Nanobody changes tested against dihydroorotate dehydrogenase from Planctomycetota

I26 is the one greasy residue in a short strand, D25 to H28, on dihydroorotate dehydrogenase from Planctomycetota, the target here. Charged and polar neighbours surround it: D25 and K27 in the strand, D9, H10 and N24 in loops, and K16 and D19 on a helix that also carries P15. The binder was a nanobody, and the sequence shown for the target may be only one domain of the enzyme. Both chains are numbered sequentially from their first residue, not by an antibody scheme.

Nothing here was measured: the structures and the outcomes alike are computer predictions, the outcomes resting on how a model rated each interface.

Target: MSVLIVGGDHLGSIPKELDKIGVNDIKHLAGRSNQKMRNSIPESMDFIIVLCDYVNHNLSHKIKEYASLKEIPVVYAKRSWSSIYQKIKDNQCQLKKKGLLFPLN

Starting design: QVQLVESGGGSVQAGGSLRLSCAASGRTSSVLSMAWFRQAPGKERENVAVIILYSGRTYYAESVKGRFTISRDNAKNTVYLQMNSLKPEDTAVYYCAASNYVRGDLGSPSEVDYWGQGTQVTVSS

Computed backbone of the complex, before any changes:
């Protein structure tokens, strides 16, 4: 399972925790050090995590447009594992409709 | 900004061993994976080994499995490539690589965010 994480300048323990729940392909787009997206977004990602506190409005808008065009589910969270975990749980119905199943309790 | 400095290259007889080192500096907290690539004369640059920094998982090209080992120093931002049972076919420039992208496998040069300058490895028969 693959994820695009948008925002923040570093991820701390987030990649390790995602790996434990079966997310082992990870691309990180930093939200502050690169105001413009120059790197290509991978053609297919299963879902997107937007770190709300660490992304500017222009980048957030571009990600929403990209996700809408590609029909990729987006999860909005703070930069913490506890927030990401909770938002994945809160959005389980949407994620299941896209064929994404997470081993959560 | 991440800087990568390789060391440990050189010449060795077939069957010998070398250990390459790659020291990473700068904003290394954003790096998710490190890797070794190589480029032989007249060939494309190929990924030979990857280490995922947050899990410790490793992946190897089939041509080097059982002979090469990628590892890291937990206390330092340094990655190693131990190369054993070297063959003339291993002769190449070896590049350290770092990325904000993790695959569950080997990667391609286009997925690399930072490159080292390269170190020459020459294996004579």
């Amino acid at each position: 399972m693959s994820v695009l994480i948008v925002g923040g300048d570093h991820l701390g323990s987030i990649p390790k925790e995602l790996d434990k729940i079966g997310v082992n392909d990870i691309k990180h787009l930093a939200g502050r050090s690169n105001q413009k997206m120059r790197n290509s977004i991978p053609e297919s990602m299963d879902f997107i995590i937007v770190l709300c506190d660490y992304v500017n409005h222009n980048l957030s808008h571009k990600i929403k447009e990209y996700a809408s065009l590609k029909e990729i589910p987006v999860v909005y969270a703070k930069r913490s594992w506890s927030s990401i975990y909770q938002k994945i749980k809160d959005n389980q119905c949407q994620l299941k409709k896209k064929g994404l199943l997470f081993p959560l309790n | 900004q991440v800087q990568l400095v390789e060391s440990g290259g050189g010449s060795v007889q077939a069957g010998g061993s070398l250990r390459l080192s790659c020291a990473a500096s700068g904003r290394t907290s954003s790096v998710l994976s490190m890797a070794w690539f190589r480029q032989a004369p007249g060939k494309e640059r190929e990924n030979v080994a990857v280490i995922i920094l947050y899990s410790g998982r490793t992946y190897y090209a089939e041509s080097v499995k059982g002979r090469f080992t990628i590892s890291r120093d937990n206390a330092k931002n340094t990655v190693y490539l131990q190369m054993n049972s070297l063959k003339p076919e291993d002769t190449a420039v070896y590049y350290c690589a770092a990325s904000n992208y993790v695959r569950g496998d080997l990667g391609s040069p286009s997925e690399v965010d930072y490159w080292g300058q390269g170190t020459q490895v020459t294996v004579s028969s």

In the starting design's modelled pose, CDR3 lay along the strand. The backbones of N100 and V102 hydrogen-bonded to the backbones of H28 and I26, the backbone of G104 hydrogen-bonded to D25, and the Y101 side chain covered I26 and K27. In CDR2, Y54 rested on P15, K16 and D19, and R57 formed a salt bridge with D19. In CDR1, R27 formed one with D9. Each variant below was built on the best design so far, which at first was this one.

The first variant carried Y101→T + R103→V, both in CDR3. Y101 covered target residues I26 and K27, while R103 only grazed N24 and D25. Scoring of Y101→T + R103→V against the target placed it, by prediction, far below the best design so far, which stayed unchanged. Neither new side chain was placed with confidence. Threonine and valine offer neither the ring nor the positive charge that was lost, a likely reason, though the pair cannot be separated.

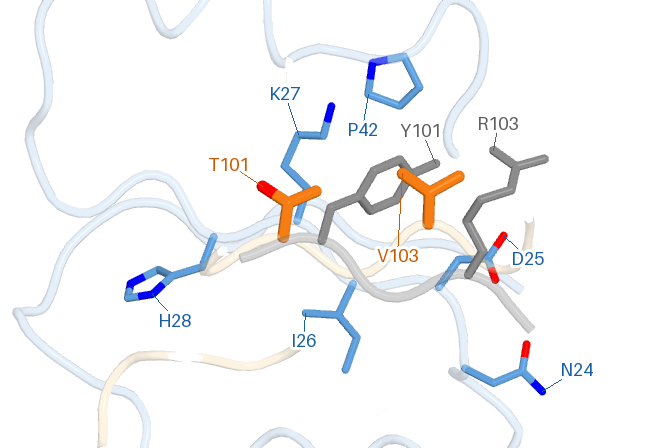
Close-up of Y101→T + R103→V near target residues D25, I26 and K27, with the old side chains gray, the new ones orange and the target's residues blue. In every panel, a dashed line is a polar contact in that particular model; the discussion ignores those that don't recur across predictions.

Another variant joined CDR2 and CDR3: Y54→T + Y101→G. Y54 rested on the target's P15, K16 and D19, and Y101 on I26 and K27. Introduced into the best design so far, Y54→T + Y101→G was predicted to produce a large loss in binding to the target, and it was not kept. The model settled on no position for T54 or G101. Two aromatic side chains had gone at once, which probably stripped away much of the contact surface, but the share of each is unknown.

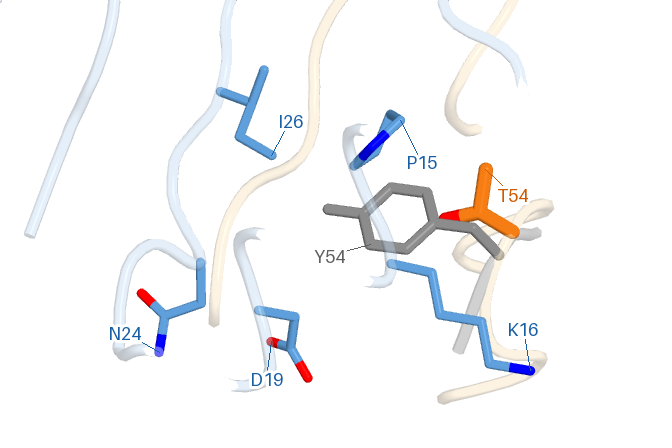
Close-up of Y54→T near target residues P15, K16 and D19.

R103→Q changed CDR3 alone, at the arginine lightly touching N24 and D25 of the target. R103→Q, compared with the best design so far, was predicted to reduce affinity for the target, and the arginine stayed. Q103 had no reliable placement. Glutamine is polar but uncharged, so a weaker attraction to the acidic D25 may be the cause.

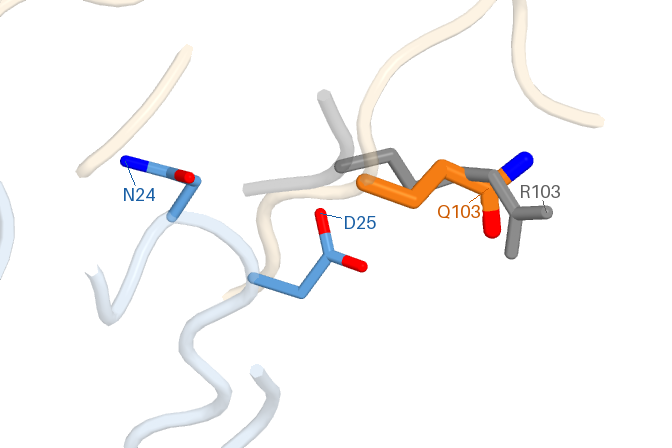
Close-up of R103→Q near target residues N24 and D25.

At the same CDR3 position, R103→N replaced the arginine beside N24 and D25 with a shorter polar residue. If the binder were given R103→N, it would likely bind the target much worse, so the best design so far was again unchanged. N103 could not be placed with confidence either. Asparagine also lacks the charge and is shorter still, which may explain the larger predicted drop.

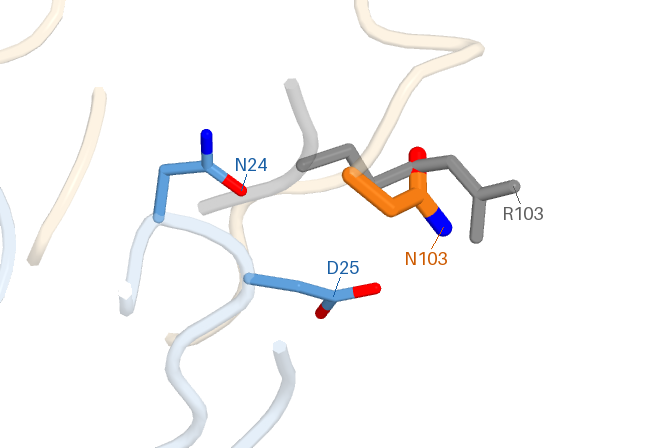
Close-up of R103→N near target residues N24 and D25.

G104→Y put a large aromatic side chain where CDR3 had none. The backbone of G104 had hydrogen-bonded to D25 of the target. Scoring of G104→Y against the target placed it, as a prediction, far below the best design so far, and glycine was retained. Y104 had no dependable position in the model. A bulky ring probably crowds a spot where the backbone itself sits close to the target.

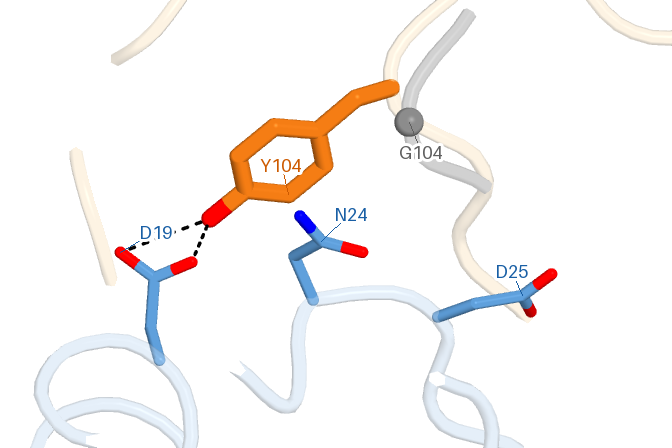
Close-up of G104→Y near target residues D19, N24 and D25.

R27→N + R103→H took an arginine from CDR1 and another from CDR3. R27 formed a salt bridge with the target's D9, and R103 had its slight contact with N24 and D25. Introduced into the best design so far, R27→N + R103→H was predicted to produce a loss in binding to the target, and neither change was carried forward. Neither new residue was confidently positioned. Less positive charge facing two acids is a plausible reason, but the two changes were not told apart.

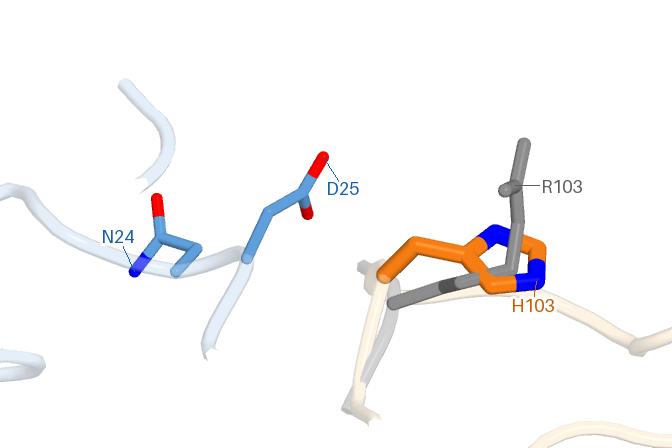
Close-up of R103→H near target residues N24 and D25.

Y54→T was also made alone, in CDR2, where the tyrosine covered P15, K16 and D19 of the target. Y54→T, compared with the best design so far, was predicted to reduce affinity for the target greatly, and the tyrosine stayed. T54 had no trustworthy placement. Threonine is small and has no ring, so it probably leaves the helix largely uncovered.

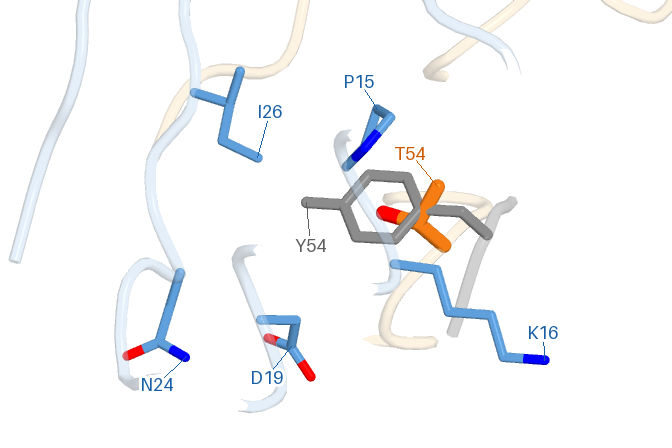
Close-up of Y54→T made alone, near target residues P15, K16 and D19.

N100→S + Y101→R changed two neighbours in CDR3. N100 paired with H28 of the target through its backbone, and Y101 lay over I26 and K27. If the binder were given N100→S + Y101→R, it would likely bind the target better, and both changes were carried into the best design so far. S100 kept the backbone pairing, while its side chain gained hydrogen bonds to K27 and to the backbone of H28. R101 formed a salt bridge with D25 and lay along K27. Elsewhere, the S29 side chain gained a hydrogen bond to the backbone of D9, while Y54 lost its contact with D19 and G104 its hydrogen bond to D25. Opposite charges meeting at D25 probably helped, though serine's share was not isolated.

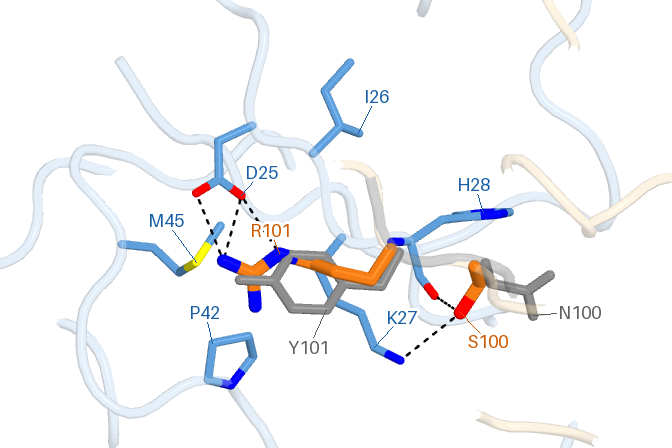
Close-up of N100→S + Y101→R near target residues D25, K27 and H28.

Y54→R then replaced the CDR2 tyrosine, which still rested on P15 and K16 of the target. Scoring of Y54→R against the target placed it, in prediction, far below the best design so far, so Y54 remained. The model gave R54 no confident position. Arginine is long but not aromatic, and its positive charge may be unwelcome beside K16.

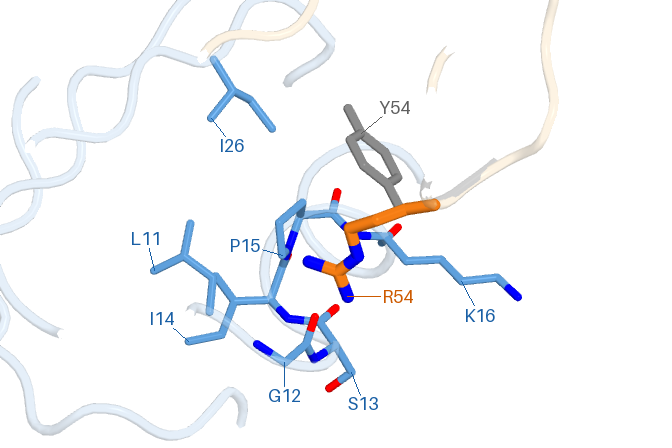
Close-up of Y54→R, laid onto the earlier design's pose, near target residues P15 and K16.

V102→W enlarged a CDR3 residue whose listed contact was backbone pairing with the target's I26. Introduced into the best design so far, V102→W was predicted to produce a large loss in binding to the target, and valine was kept. W102 was not reliably placed. Its bulk probably interferes with the close approach of the two backbones.

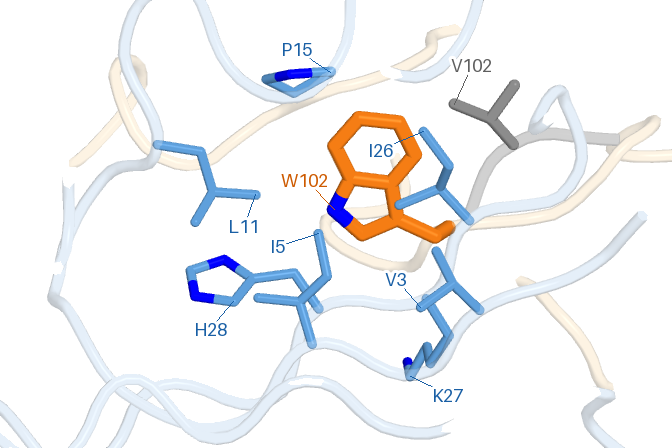
Close-up of V102→W, laid onto the earlier design's pose, near target residues I26, K27 and H28.

R101→P altered the CDR3 arginine that now held D25 of the target in a salt bridge and lay along K27. R101→P, compared with the best design so far, was predicted to reduce affinity for the target greatly, and the arginine stayed. P101 had no settled position. Proline has no charge to offer D25, which is the simplest likely reason.

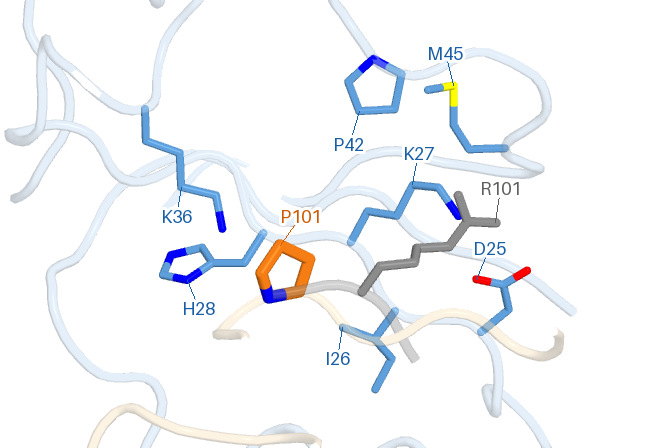
Close-up of R101→P near target residues D25 and K27.

Y54→M exchanged the CDR2 tyrosine over P15 and K16 of the target for a flexible, greasy side chain. If the binder were given Y54→M, it would likely bind the target much worse, and the change was dropped. M54 could not be positioned with confidence. Methionine has fair size but no aromatic ring, which suggests that greasiness alone is not enough here.

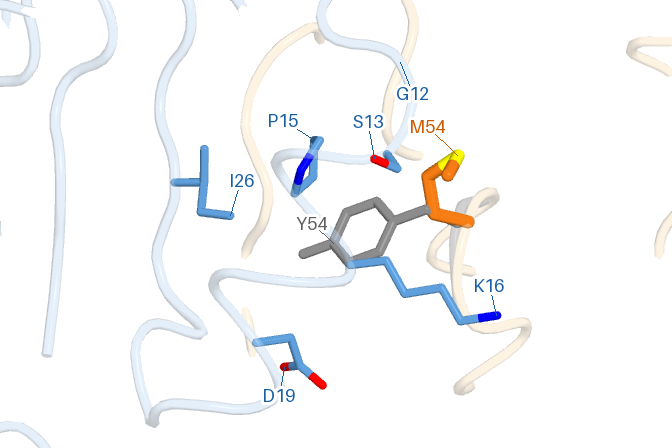
Close-up of Y54→M, laid onto the earlier design's pose, near target residues P15 and K16.

R101→N kept a polar side chain at the CDR3 position bonded to D25 and resting on K27 of the target. Scoring of R101→N against the target placed it, by prediction, far below the best design so far, which was left as it was. N101 had no firm placement. Asparagine is shorter and uncharged, so it probably cannot replace arginine's attraction to D25.

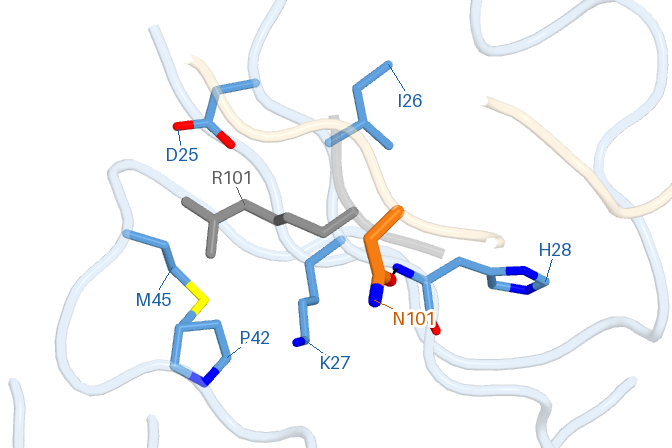
Close-up of R101→N near target residues D25 and K27.

I52→V + R57→K made two conservative changes in CDR2. I52 had no steady contact with the target, while R57 formed a salt bridge with D19. Introduced into the best design so far, I52→V + R57→K was predicted to produce a gain in binding to the target, and both changes were carried forward. V52 still had no steady contact, and K57 kept the salt bridge with D19. Lysine preserves the positive charge, which fits the bridge surviving, but the contacts do not explain the gain or divide it between the two.

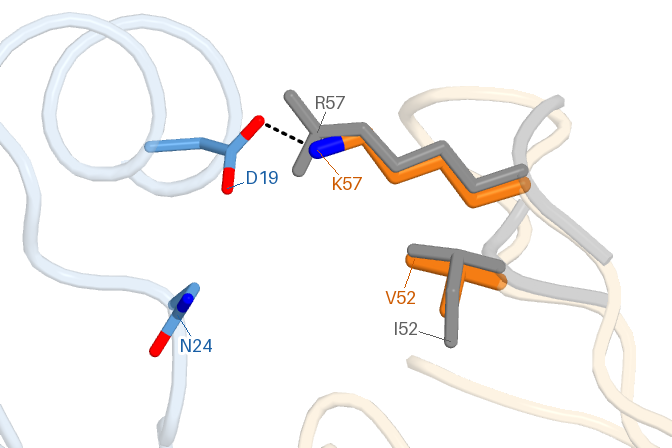
Close-up of I52→V + R57→K near target residues D19 and N24.

R27→Q + S100→W paired a CDR1 change with one in CDR3. R27 no longer had a steady contact with the target. S100 hydrogen-bonded to K27 and H28 through its side chain and to H28 through its backbone, and also touched H28. R27→Q + S100→W, compared with the best design so far, was predicted to reduce affinity for the target, and neither change was kept. W100 retained only the backbone pairing with H28, Q27 made no steady contact, and S29 lost its hydrogen bond to D9. Bulky tryptophan probably could not replace serine's small polar contacts, though R27→Q may have contributed.

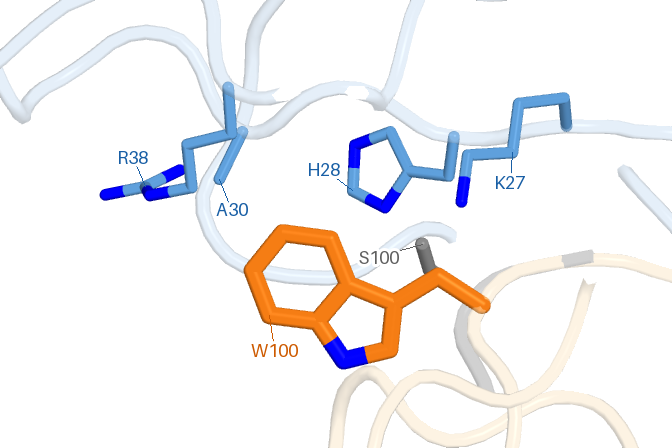
Close-up of S100→W near target residues K27 and H28.

V102→A trimmed the CDR3 residue whose backbone paired with I26 of the target. If the binder were given V102→A, it would likely bind the target better, and alanine entered the best design so far. A102 kept the backbone pairing, while S100 lost its looser contact with H28 but not its hydrogen bonds. The contacts show no clear source for the gain; a smaller side chain may simply suit this tight spot.

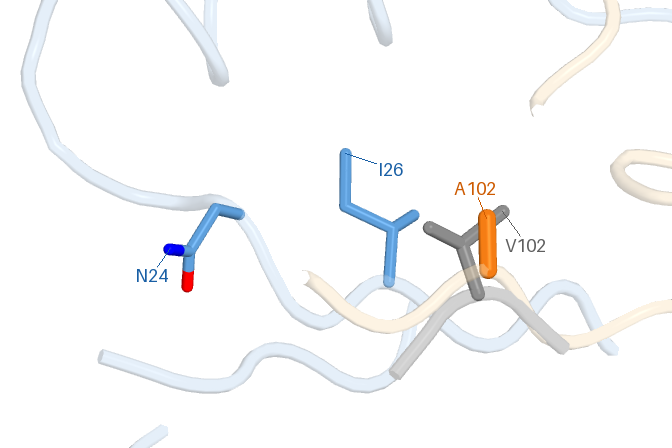
Close-up of V102→A near target residues N24 and I26.

S30→N + Y54→R combined CDR1 and CDR2. The S30 side chain hydrogen-bonded to the target's H28, and Y54 covered P15 and K16. Scoring of S30→N + Y54→R against the target placed it, as predicted, far below the best design so far, and both original residues stayed. Neither N30 nor R54 was confidently placed. Losing the ring at 54 could account for this, since Y54→R alone had a similar predicted effect earlier; the part played by S30→N is unknown.

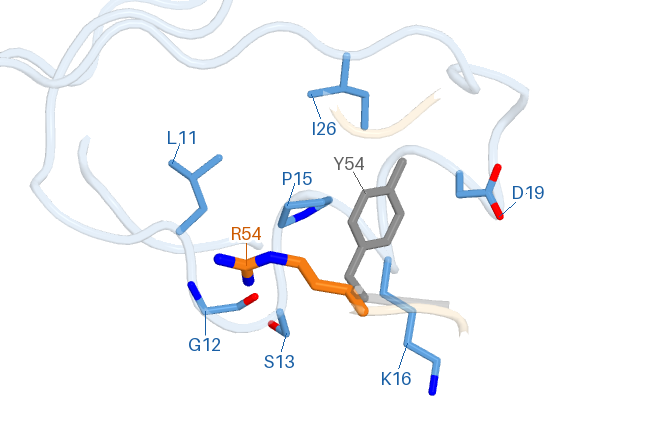
Close-up of Y54→R, laid onto the earlier design's pose, near target residues P15, K16 and D19.

Y54→L + S100→T joined CDR2 to CDR3. Y54 rested on P15 and K16 of the target, and S100 hydrogen-bonded to K27 and H28. Introduced into the best design so far, Y54→L + S100→T was predicted to produce a large loss in binding to the target, and neither change was kept. The model placed neither residue reliably. Leucine is greasy but lacks a ring, the likelier problem, though threonine's extra bulk at 100 may also have mattered.

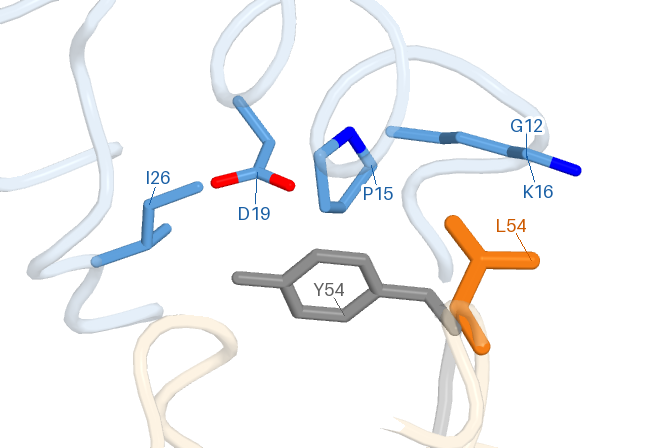
Close-up of Y54→L, laid onto the earlier design's pose, near target residues P15 and K16.

The overall best was therefore the variant with V102→A, which also carried N100→S, Y101→R, I52→V and R57→K. It was predicted to bind far better than the starting design.

Final design: QVQLVESGGGSVQAGGSLRLSCAASGRTSSVLSMAWFRQAPGKERENVAVIVLYSGKTYYAESVKGRFTISRDNAKNTVYLQMNSLKPEDTAVYYCAASSRARGDLGSPSEVDYWGQGTQVTVSS

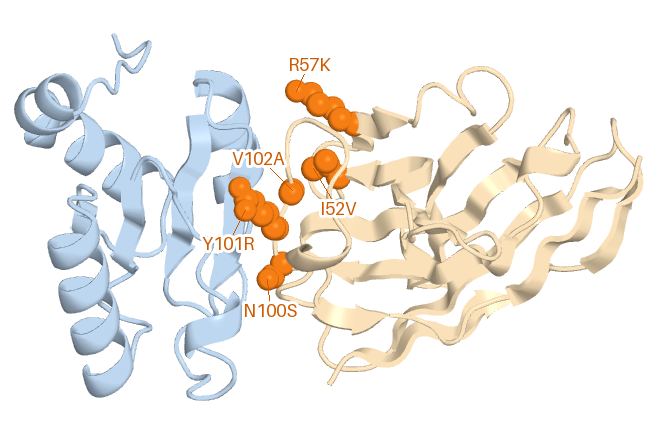
The whole final complex, with the target pale blue, the binder pale orange and the side chains that differ from the start as orange spheres.

The predictions favor a binder that pairs CDR3 backbone with the strand and places a suitable side chain at each point around it. Position 54 wants tyrosine over P15 and K16: threonine, arginine and methionine each looked far worse alone, and leucine did so alongside another change. Position 101 favors arginine, bridging D25 and lying along K27 and P42; proline and asparagine should be avoided there. Position 102 pairs with I26 through its backbone and favors a small side chain, alanine over valine, with tryptophan far too large. Position 104 is best left as glycine, whose backbone met N24 in the final model. Position 103 favors arginine, since every replacement looked worse, although valine and histidine were tried only in company.

Other lessons are less certain. Serine at 100 makes fitting polar contacts with K27 and H28, but it was never tested alone. A positive charge at 57 suits D19, with lysine arriving alongside I52→V. S29 and S30 in CDR1 reach D9, H10 and H28, L32 touches I26, and D113 bridges K27; these contacts are worth keeping in the model, though no change isolated their value. What to avoid is clearer: bulk where backbones meet, and loss of positive charge beside D25.